Interviewer: How does a nanobody grip a surface that mixes greasy side chains with lysines and arginines? The site is a largely helical patch on a Streptococcus transposase.

The target sequence is: MNSPITSIPGIGSRLGAIILAEIKTIHNFKNPNQLQAFAGLDPAIYQSGQMDNTGHMVKRGSSYLRYALIQAAKLISMYSPHFKAYLRLKISQGKHYNVAVTLVAKKLIRIIYHLLKNNQTFDEAKLR

The starting nanobody, numbered sequentially rather than by an antibody scheme, is: QVQLVESGGGLVQAGDSLRLSCAASGLTFSIFSMGWFRQAPGREREFVASIDFLGFSNYGTDSVKGRFAISRDNAKNTMYLQMNSLKPEDTAVYYCAADADGLGGGRADYWGQGTQVTVSS

The predicted pose of the binder on its target:
Amino acid sequence: MNSPITSIPGIGSRLGAIILAEIKTIHNFKNPNQLQAFAGLDPAIYQSGQMDNTGHMVKRGSSYLRYALIQAAKLISMYSPHFKAYLRLKISQGKHYNVAVTLVAKKLIRIIYHLLKNNQTFDEAKLR
Amino acid sequence: QVQLVESGGGLVQAGDSLRLSCAASGLTFSIFSMGWFRQAPGREREFVASIDFLGFSNYGTDSVKGRFAISRDNAKNTMYLQMNSLKPEDTAVYYCAADADGLGGGRADYWGQGTQVTVSS
């Protein structure tokens, strides 16, 4: 796999392939908020941009993308000092672990957007 | 103990520029989204600008777009708001805000005490 997102700690070939297959092209997304909403990671009311054969909106983002991002979030929280500090902060604020991991995934998808949009590899130092 | 301290406010003439600073302590600055809100007398607090942990910025209204620029320096634990072409309507108390999850919805984990900006005609 020759994608910049596999440079992210916790995203290997398998998770990377799932994420890329679900995104298809980063150019479908105007900004990181759109990609985050597509992944079903916006805690506000979600409305999928998908259309049925009659042109009506169909609910939900990609469950495969969400699953892959949650798994990657667990791993990057172990390997990245930035995400470890973030997870610890959310736990200290009283969030349940599963909620805190979902919040890690929200930050992670924004990094993925940046790396794909600019064809750049992950650099922990930029998060310091 | 988390502290956000604004500076750089003052009295200026219409057309002038100011740079506001927000110095942060007691938090891991790099994991936070930072932002500016303002409140004029008799008005609701208004979102001005935010900058996320990756450096992406958002601006509130058309009145600030193109005139204001938000930036951050993680090495100095400081966020800035460069305000150009100031107008009397920019007169307000400007508040620094920090939130680990973004500043949407007008909420934040931490708030500064505010700095007064007054623009005379």
């Amino acid at each position: 796999m020759n994608s910049p997102i596999t440079s992210i700690p916790g995203i290997g070939s398998r998770l990377g392939a799932i994420i890329l297959a679900e995104i298809k092209t980063i150019h479908n997304f105007k900004n990181p908020n759109q990609l985050q909403a597509f992944a079903g990671l916006d805690p506000a009311i979600y409305q999928s941009g998908q259309m049925d054969n009659t042109g009506h909106m169909v609910k939900r983002g990609s469950s495969y993308l969400r699953y892959a991002l949650i798994q990657a979030a667990k791993l990057i929280s172990m390997y990245s000092p930035h995400f470890k500090a973030y997870l610890r902060l959310k736990i200290s604020q009283g969030k349940h672990y599963n909620v805190a991991v979902t919040l890690v995934a929200k930050k992670l998808i924004r990094i993925i957007y940046h790396l794909l949009k600019n064809n750049q590899t992950f650099d922990e130092a930029k998060l310091r | 103990q988390v502290q956000l301290v604004e500076s750089g406010g003052g009295l200026v003439q219409a057309g002038d520029s100011l740079r506001l600073s927000c110095a942060a302590s007691g938090l891991t600055f790099s994991i936070f989204s930072m932002g500016w809100f303002r409140q004029a007398p008799g008005r609701e607090r208004e979102f001005v600008a935010s900058i996320d942990f990756l450096g992406f910025s958002n601006y509130g209204t058309d009145s600030v777009k193109g005139r204001f620029a938000i930036s951050r320096d993680n090495a100095k634990n400081t966020m800035y708001l460069q305000m150009n072409s100031l107008k009397p309507e920019d007169t307000a108390v400007y508040y620094c805000a920090a939130d680990a999850d973004g500043l949407g919805g007008g909420r934040a984990d931490y708030w500064g005490q505010g700095t007064q900006v007054t623009v005379s005609s």

Designer: It must cover nonpolar surface without stranding charges. All structures and binding effects here are computed, not measured. Initially, the binder's CDR1 lies against target Tyr86 and Leu89, CDR2 covers Ile111 and His114, and CDR3 reaches Lys90. Each round is compared with the template, the best design so far.

Interviewer: What does Leu54Trp in CDR2 do?

Designer: It is predicted to be neutral, so the template stands. Leucine touches target Ile111, while tryptophan also reaches His114, Leu115, Phe122, Lys126 and Leu127. The contacts don't explain why the wider coverage earns nothing.

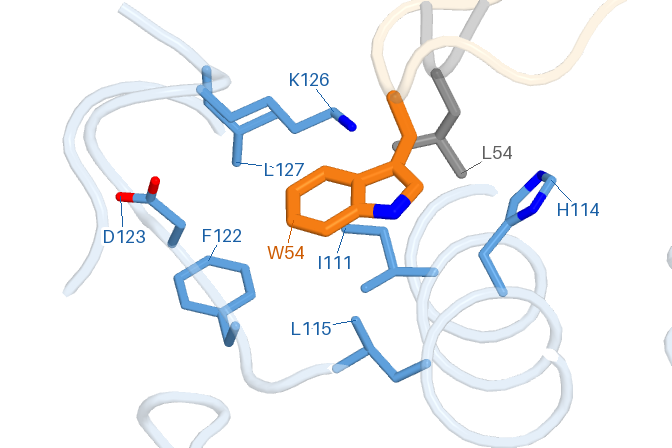
Leu54Trp near target Ile111, Phe122 and Leu127, with old side chains gray, new ones orange and target residues blue. Dashes in these pictures mark polar contacts in a single prediction; only those that persist from model to model count as bonds in the text.

Interviewer: And Asp101Glu with Asp109Glu, in CDR3?

Designer: A large predicted loss. Binder Asp101 hydrogen-bonds to target Tyr86 and forms a salt bridge with Lys90, while Asp109 only grazes Gln93. Both replacements preserve charge, yet no reliable binding mode emerges, and neither can be blamed individually.

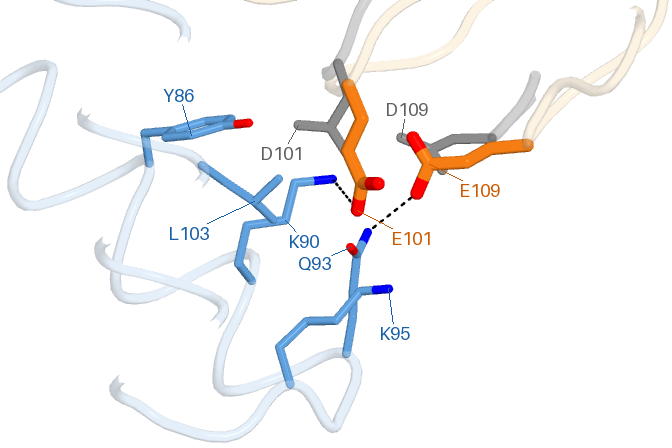
Asp101Glu and Asp109Glu beside target Tyr86, Lys90 and Gln93.

Interviewer: Suppose Asp101Glu is paired with Gly102Glu?

Designer: The calculation strongly disfavors that, and cannot place the binder with confidence. Gly102 has no lasting target contact, but its flexibility might help the loop present residue 101 to target Lys90.

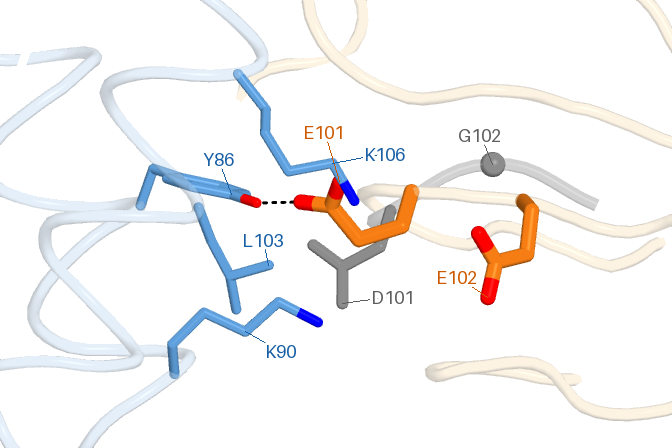
Asp101Glu and Gly102Glu near target Tyr86, Lys90 and Leu103.

Interviewer: What about Ser30Pro with Phe32Arg, in CDR1?

Designer: They are predicted to be severely deleterious, leaving the complex uncertain. Binder Ser30 hydrogen-bonds to the backbone of target Leu127 and touches Arg128, and Phe32 rests on Leu89. Proline cannot donate that bond, and arginine brings charge to a greasy contact; either could matter.

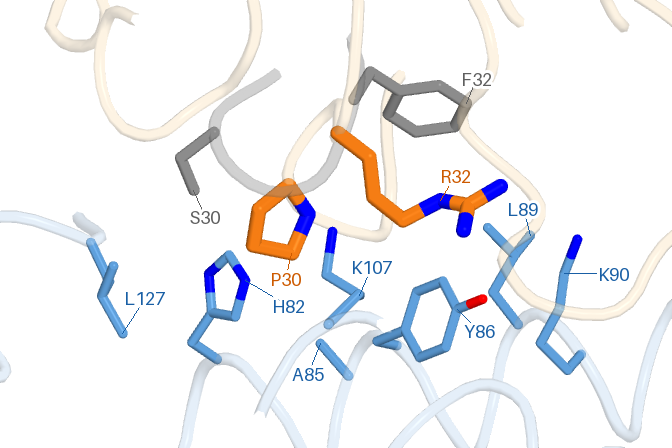
Ser30Pro and Phe32Arg laid onto the template's pose, near target Leu89 and Leu127.

Interviewer: How do Ser30Val and Asp101Arg fare?

Designer: Another large predicted loss, with no trustworthy arrangement. Valine lacks the hydroxyl that serine offers target Leu127, and arginine would face Lys90 with like charge. Repulsion is plausible, though untested alone.

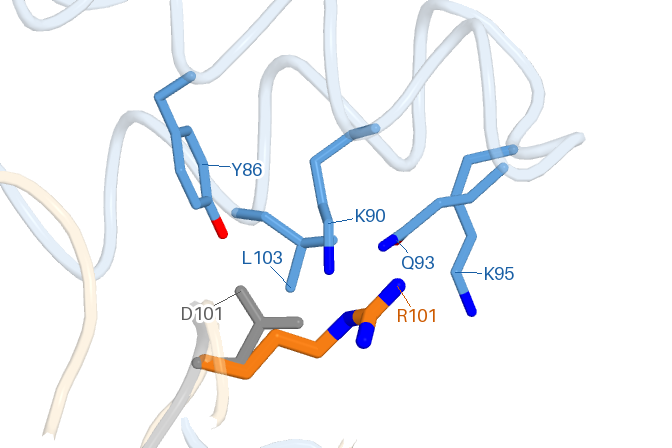
Asp101Arg laid onto the template's pose, near target Tyr86 and Lys90.

Interviewer: What happens with Ala100Tyr in CDR3?

Designer: It is heavily disfavored by the calculation. The binder's small alanine sits against target Tyr86, and with tyrosine no convincing complex forms. I infer that there is too little room for a ring.

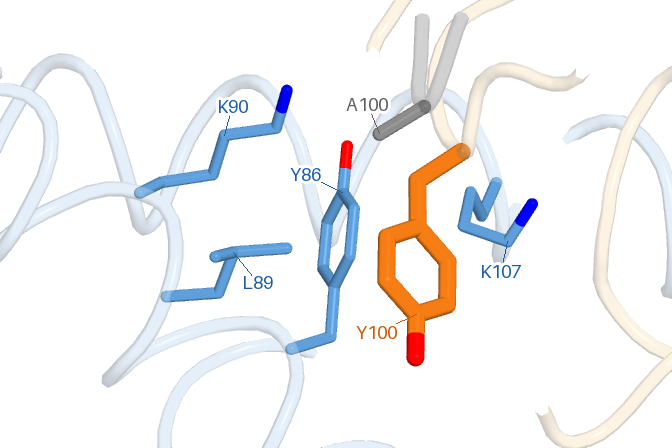
Ala100Tyr beside target Tyr86, Leu89 and Lys90.

Interviewer: And Ile31Leu together with Asp101Glu?

Designer: A large predicted gain, making this the template. Binder Leu31 keeps isoleucine's contacts with target His82, Ala85, Tyr86 and Leu89, and adds a backbone hydrogen bond to Lys107. Glu101 retains the Lys90 salt bridge and lies against Leu103, but gives up the Tyr86 hydrogen bond. The backbone of binder Ala100 now bonds to Tyr86, while Phe53 leaves His82.

The loops may simply seat better, but the credit belongs to the pair. Glu101 is evidently acceptable here, despite appearing in earlier losses.

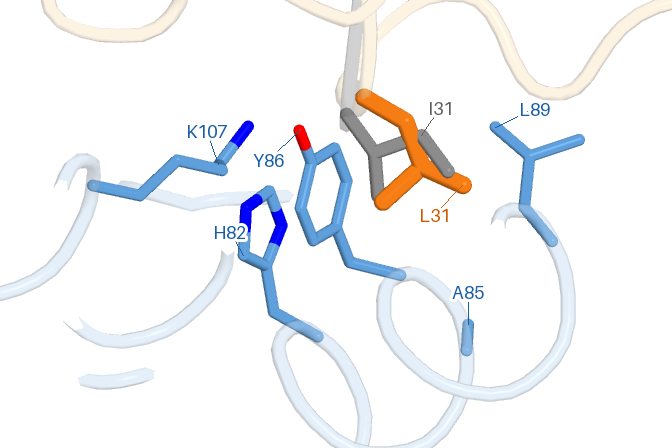
Ile31Leu among target His82, Ala85, Tyr86, Leu89 and Lys107.

Interviewer: From there, what does Ala100Glu do?

Designer: It is predicted to be deleterious. In place of alanine's backbone bond, glutamate hydrogen-bonds to target Tyr86 and pairs with Lys90, and binder Glu101 gains a salt bridge to Lys106. But the binder shifts: its Leu31 loses His82 and Ala85, and its Phe32 loses Leu89. The new charge pairs apparently don't repay the lost packing.

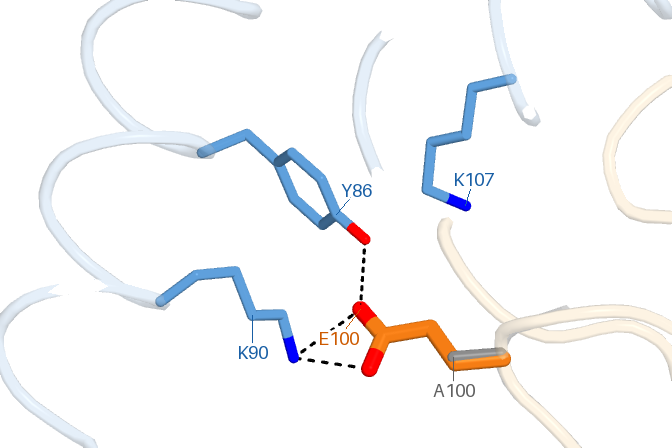
Ala100Glu near target Tyr86 and Lys90, with the old binder laid onto the new pose.

Interviewer: What of Phe53Met with Asp109Asn?

Designer: The calculation strongly disfavors them and settles on no dependable placement. Binder Phe53 lies against target Lys107, Arg110, Ile111 and Leu127, whereas Asp109 merely brushes Gln93. Either trading the ring for a flexible chain or removing the charge could be responsible.

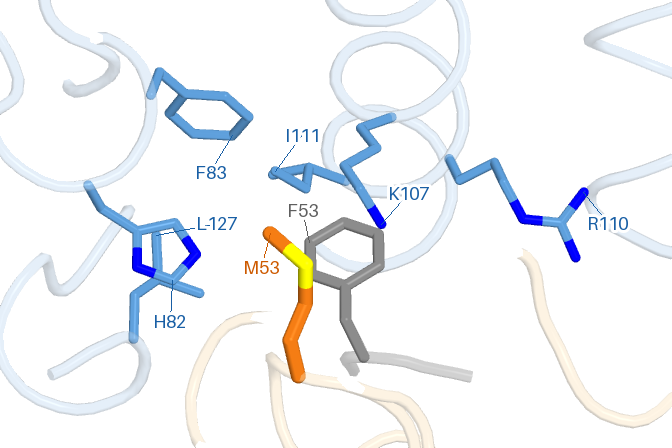
Phe53Met near target Lys107, Arg110, Ile111 and Leu127.

Interviewer: And Phe53Val with Leu54Tyr?

Designer: That pair is predicted to be beneficial and becomes the template. Binder Val53 keeps target Lys107 and Leu127, leaves Arg110 and Ile111, and picks up His82. Where Leu54 touched Arg110 and Ile111, tyrosine spans Ile111, Leu115, Phe122, Lys126 and Leu127 and hydrogen-bonds to the Asp123 backbone.

The predicted gain comes even though binder Asp52 loses a salt bridge to Arg110 and Ser30 eases off Arg128. Valine may make room for tyrosine, but this round cannot separate them.

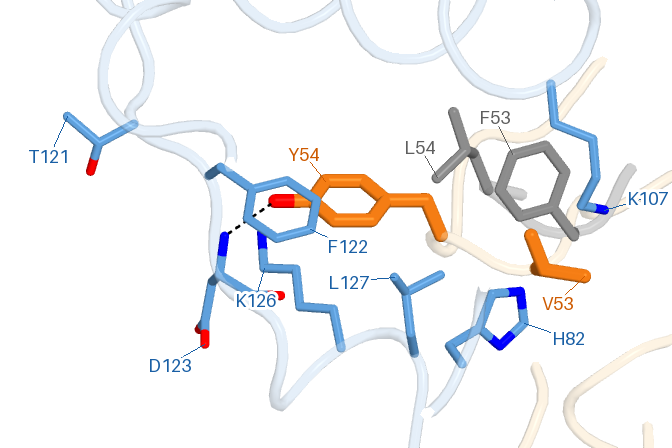
Phe53Val and Leu54Tyr near target His82, Phe122, Asp123 and Leu127.

Interviewer: How about Phe56Ser with Ala100Trp?

Designer: A steep predicted loss, without a credible complex. Serine removes the binder ring that covers target His114, while tryptophan adds bulk where Ala100's backbone bonds to Tyr86. Crowding would fit the Ala100Tyr result, although either replacement might contribute.

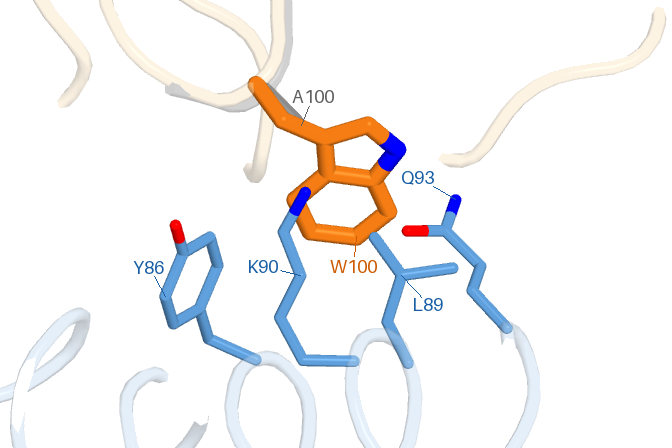
Ala100Trp laid onto the template's pose, near target Tyr86, Leu89 and Lys90.

Interviewer: What do Ser30Ile and Tyr54Arg give?

Designer: They are predicted to be highly deleterious, and the binder's position becomes unclear. Its Ser30 now only skims target His82, Leu127 and Arg128. Arginine would replace tyrosine's ring with a positive charge beside Lys126, a plausible but unisolated cause.

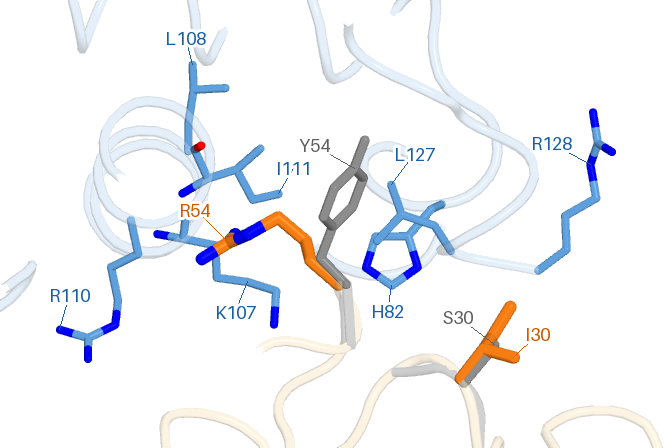
Ser30Ile and Tyr54Arg laid onto the template's pose, near target Ile111, Leu127 and Arg128.

Interviewer: And Ser30Asp with Ala100Leu?

Designer: Both together are strongly disfavored, again with no reliable structure. Aspartate adds charge at a marginal contact, and leucine may crowd the binder backbone's approach to target Tyr86. Their effects cannot be disentangled.

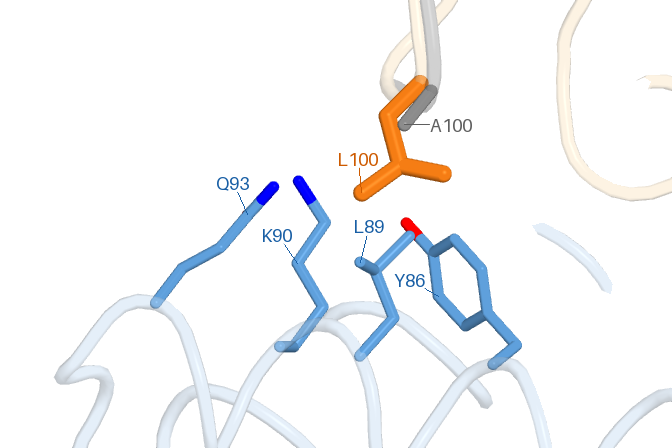
Ala100Leu laid onto the template's pose, near target Tyr86, Leu89 and Lys90.

Interviewer: What does Ala100Ser do?

Designer: It brings a predicted gain and is carried forward. Serine keeps alanine's backbone hydrogen bond to target Tyr86, adds one to Lys107, and also hydrogen-bonds to Lys90. It seems small enough to fit while offering a polar partner to the lysine.

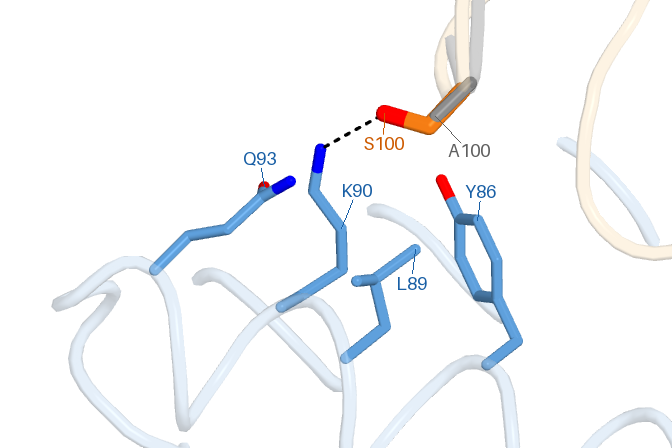
Ala100Ser beside target Tyr86, Leu89 and Lys90.

Interviewer: What about Ser30Tyr with Tyr54Asp?

Designer: The predicted loss is large, and no well-defined complex appears. Tyrosine adds bulk where binder Ser30 scarcely meets the target. Aspartate cannot match Tyr54's coverage of target Ile111, Leu115 and Phe122, though the pairing obscures its share.

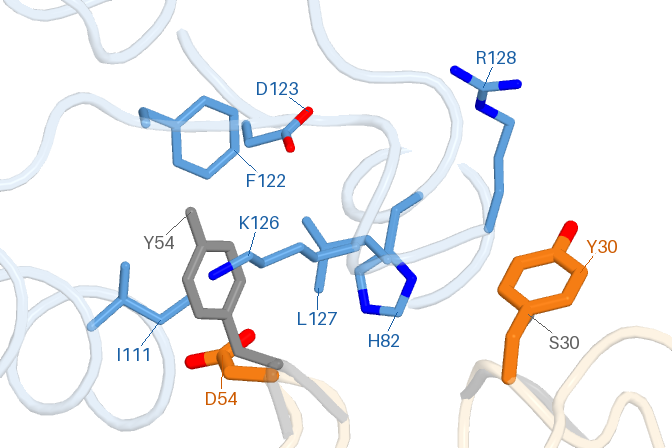
Ser30Tyr and Tyr54Asp laid onto the template's pose, near target Phe122, Asp123 and Arg128.

Interviewer: And Tyr54Phe?

Designer: It is strongly disfavored by the calculation. Phenylalanine keeps target Ile111 and Leu127 and touches Lys107, but loses Leu115, Phe122, Lys126 and the hydrogen bond to Asp123. Only the hydroxyl differs, so that bond probably holds the ring in place. This would also fit tryptophan's earlier coverage bringing no predicted gain without it.

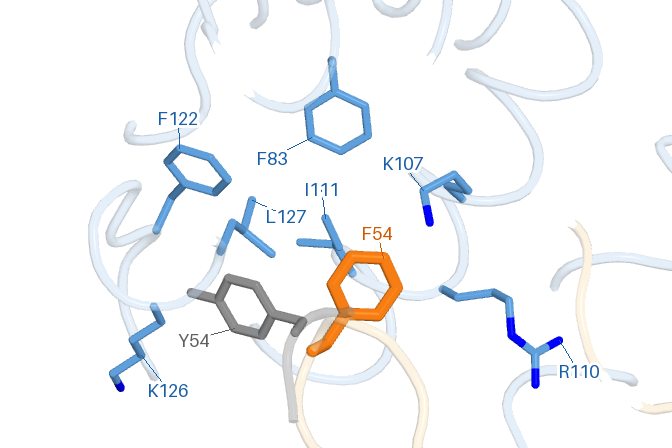
Tyr54Phe near target Lys107, Ile111, Phe122 and Leu127.

Interviewer: Which design comes out best?

Designer: The one carrying Ile31Leu, Phe53Val, Leu54Tyr, Ala100Ser and Asp101Glu, a large predicted gain over the start with a confidently modelled interface.

Its sequence is: QVQLVESGGGLVQAGDSLRLSCAASGLTFSLFSMGWFRQAPGREREFVASIDVYGFSNYGTDSVKGRFAISRDNAKNTMYLQMNSLKPEDTAVYYCAADSEGLGGGRADYWGQGTQVTVSS

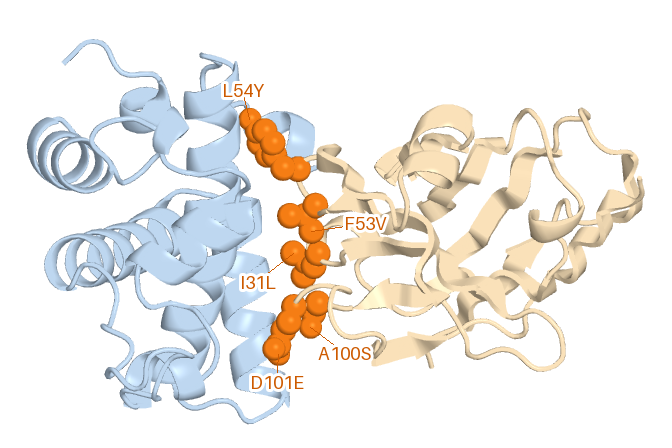
The final complex, with the target pale blue, the binder pale orange and side chains differing from the start as orange spheres.

Interviewer: So what does this target want from a binder?

Designer: The predictions favor nonpolar packing held by well-placed polar bonds. In CDR1, Leu31 and Phe32 cover the target around Tyr86 and Leu89. In CDR2, compact Val53 accompanies Tyr54, whose ring lies on the Ile111 and Phe122 patch and whose hydroxyl appears to anchor it at Asp123. Phe56 covers His114, and framework Asn74 meets Arg128. In CDR3, small polar Ser100 and acidic Glu101 engage Lys90, with Glu101 also pairing with Lys95.

The predictions argue against bulk at binder position 100, losing the hydroxyl at 54, and buying salt bridges at the cost of CDR1 packing. Charge at 32 or 54, a positive residue at 101 and replacing Ser30 also look risky, though those appear only in paired replacements.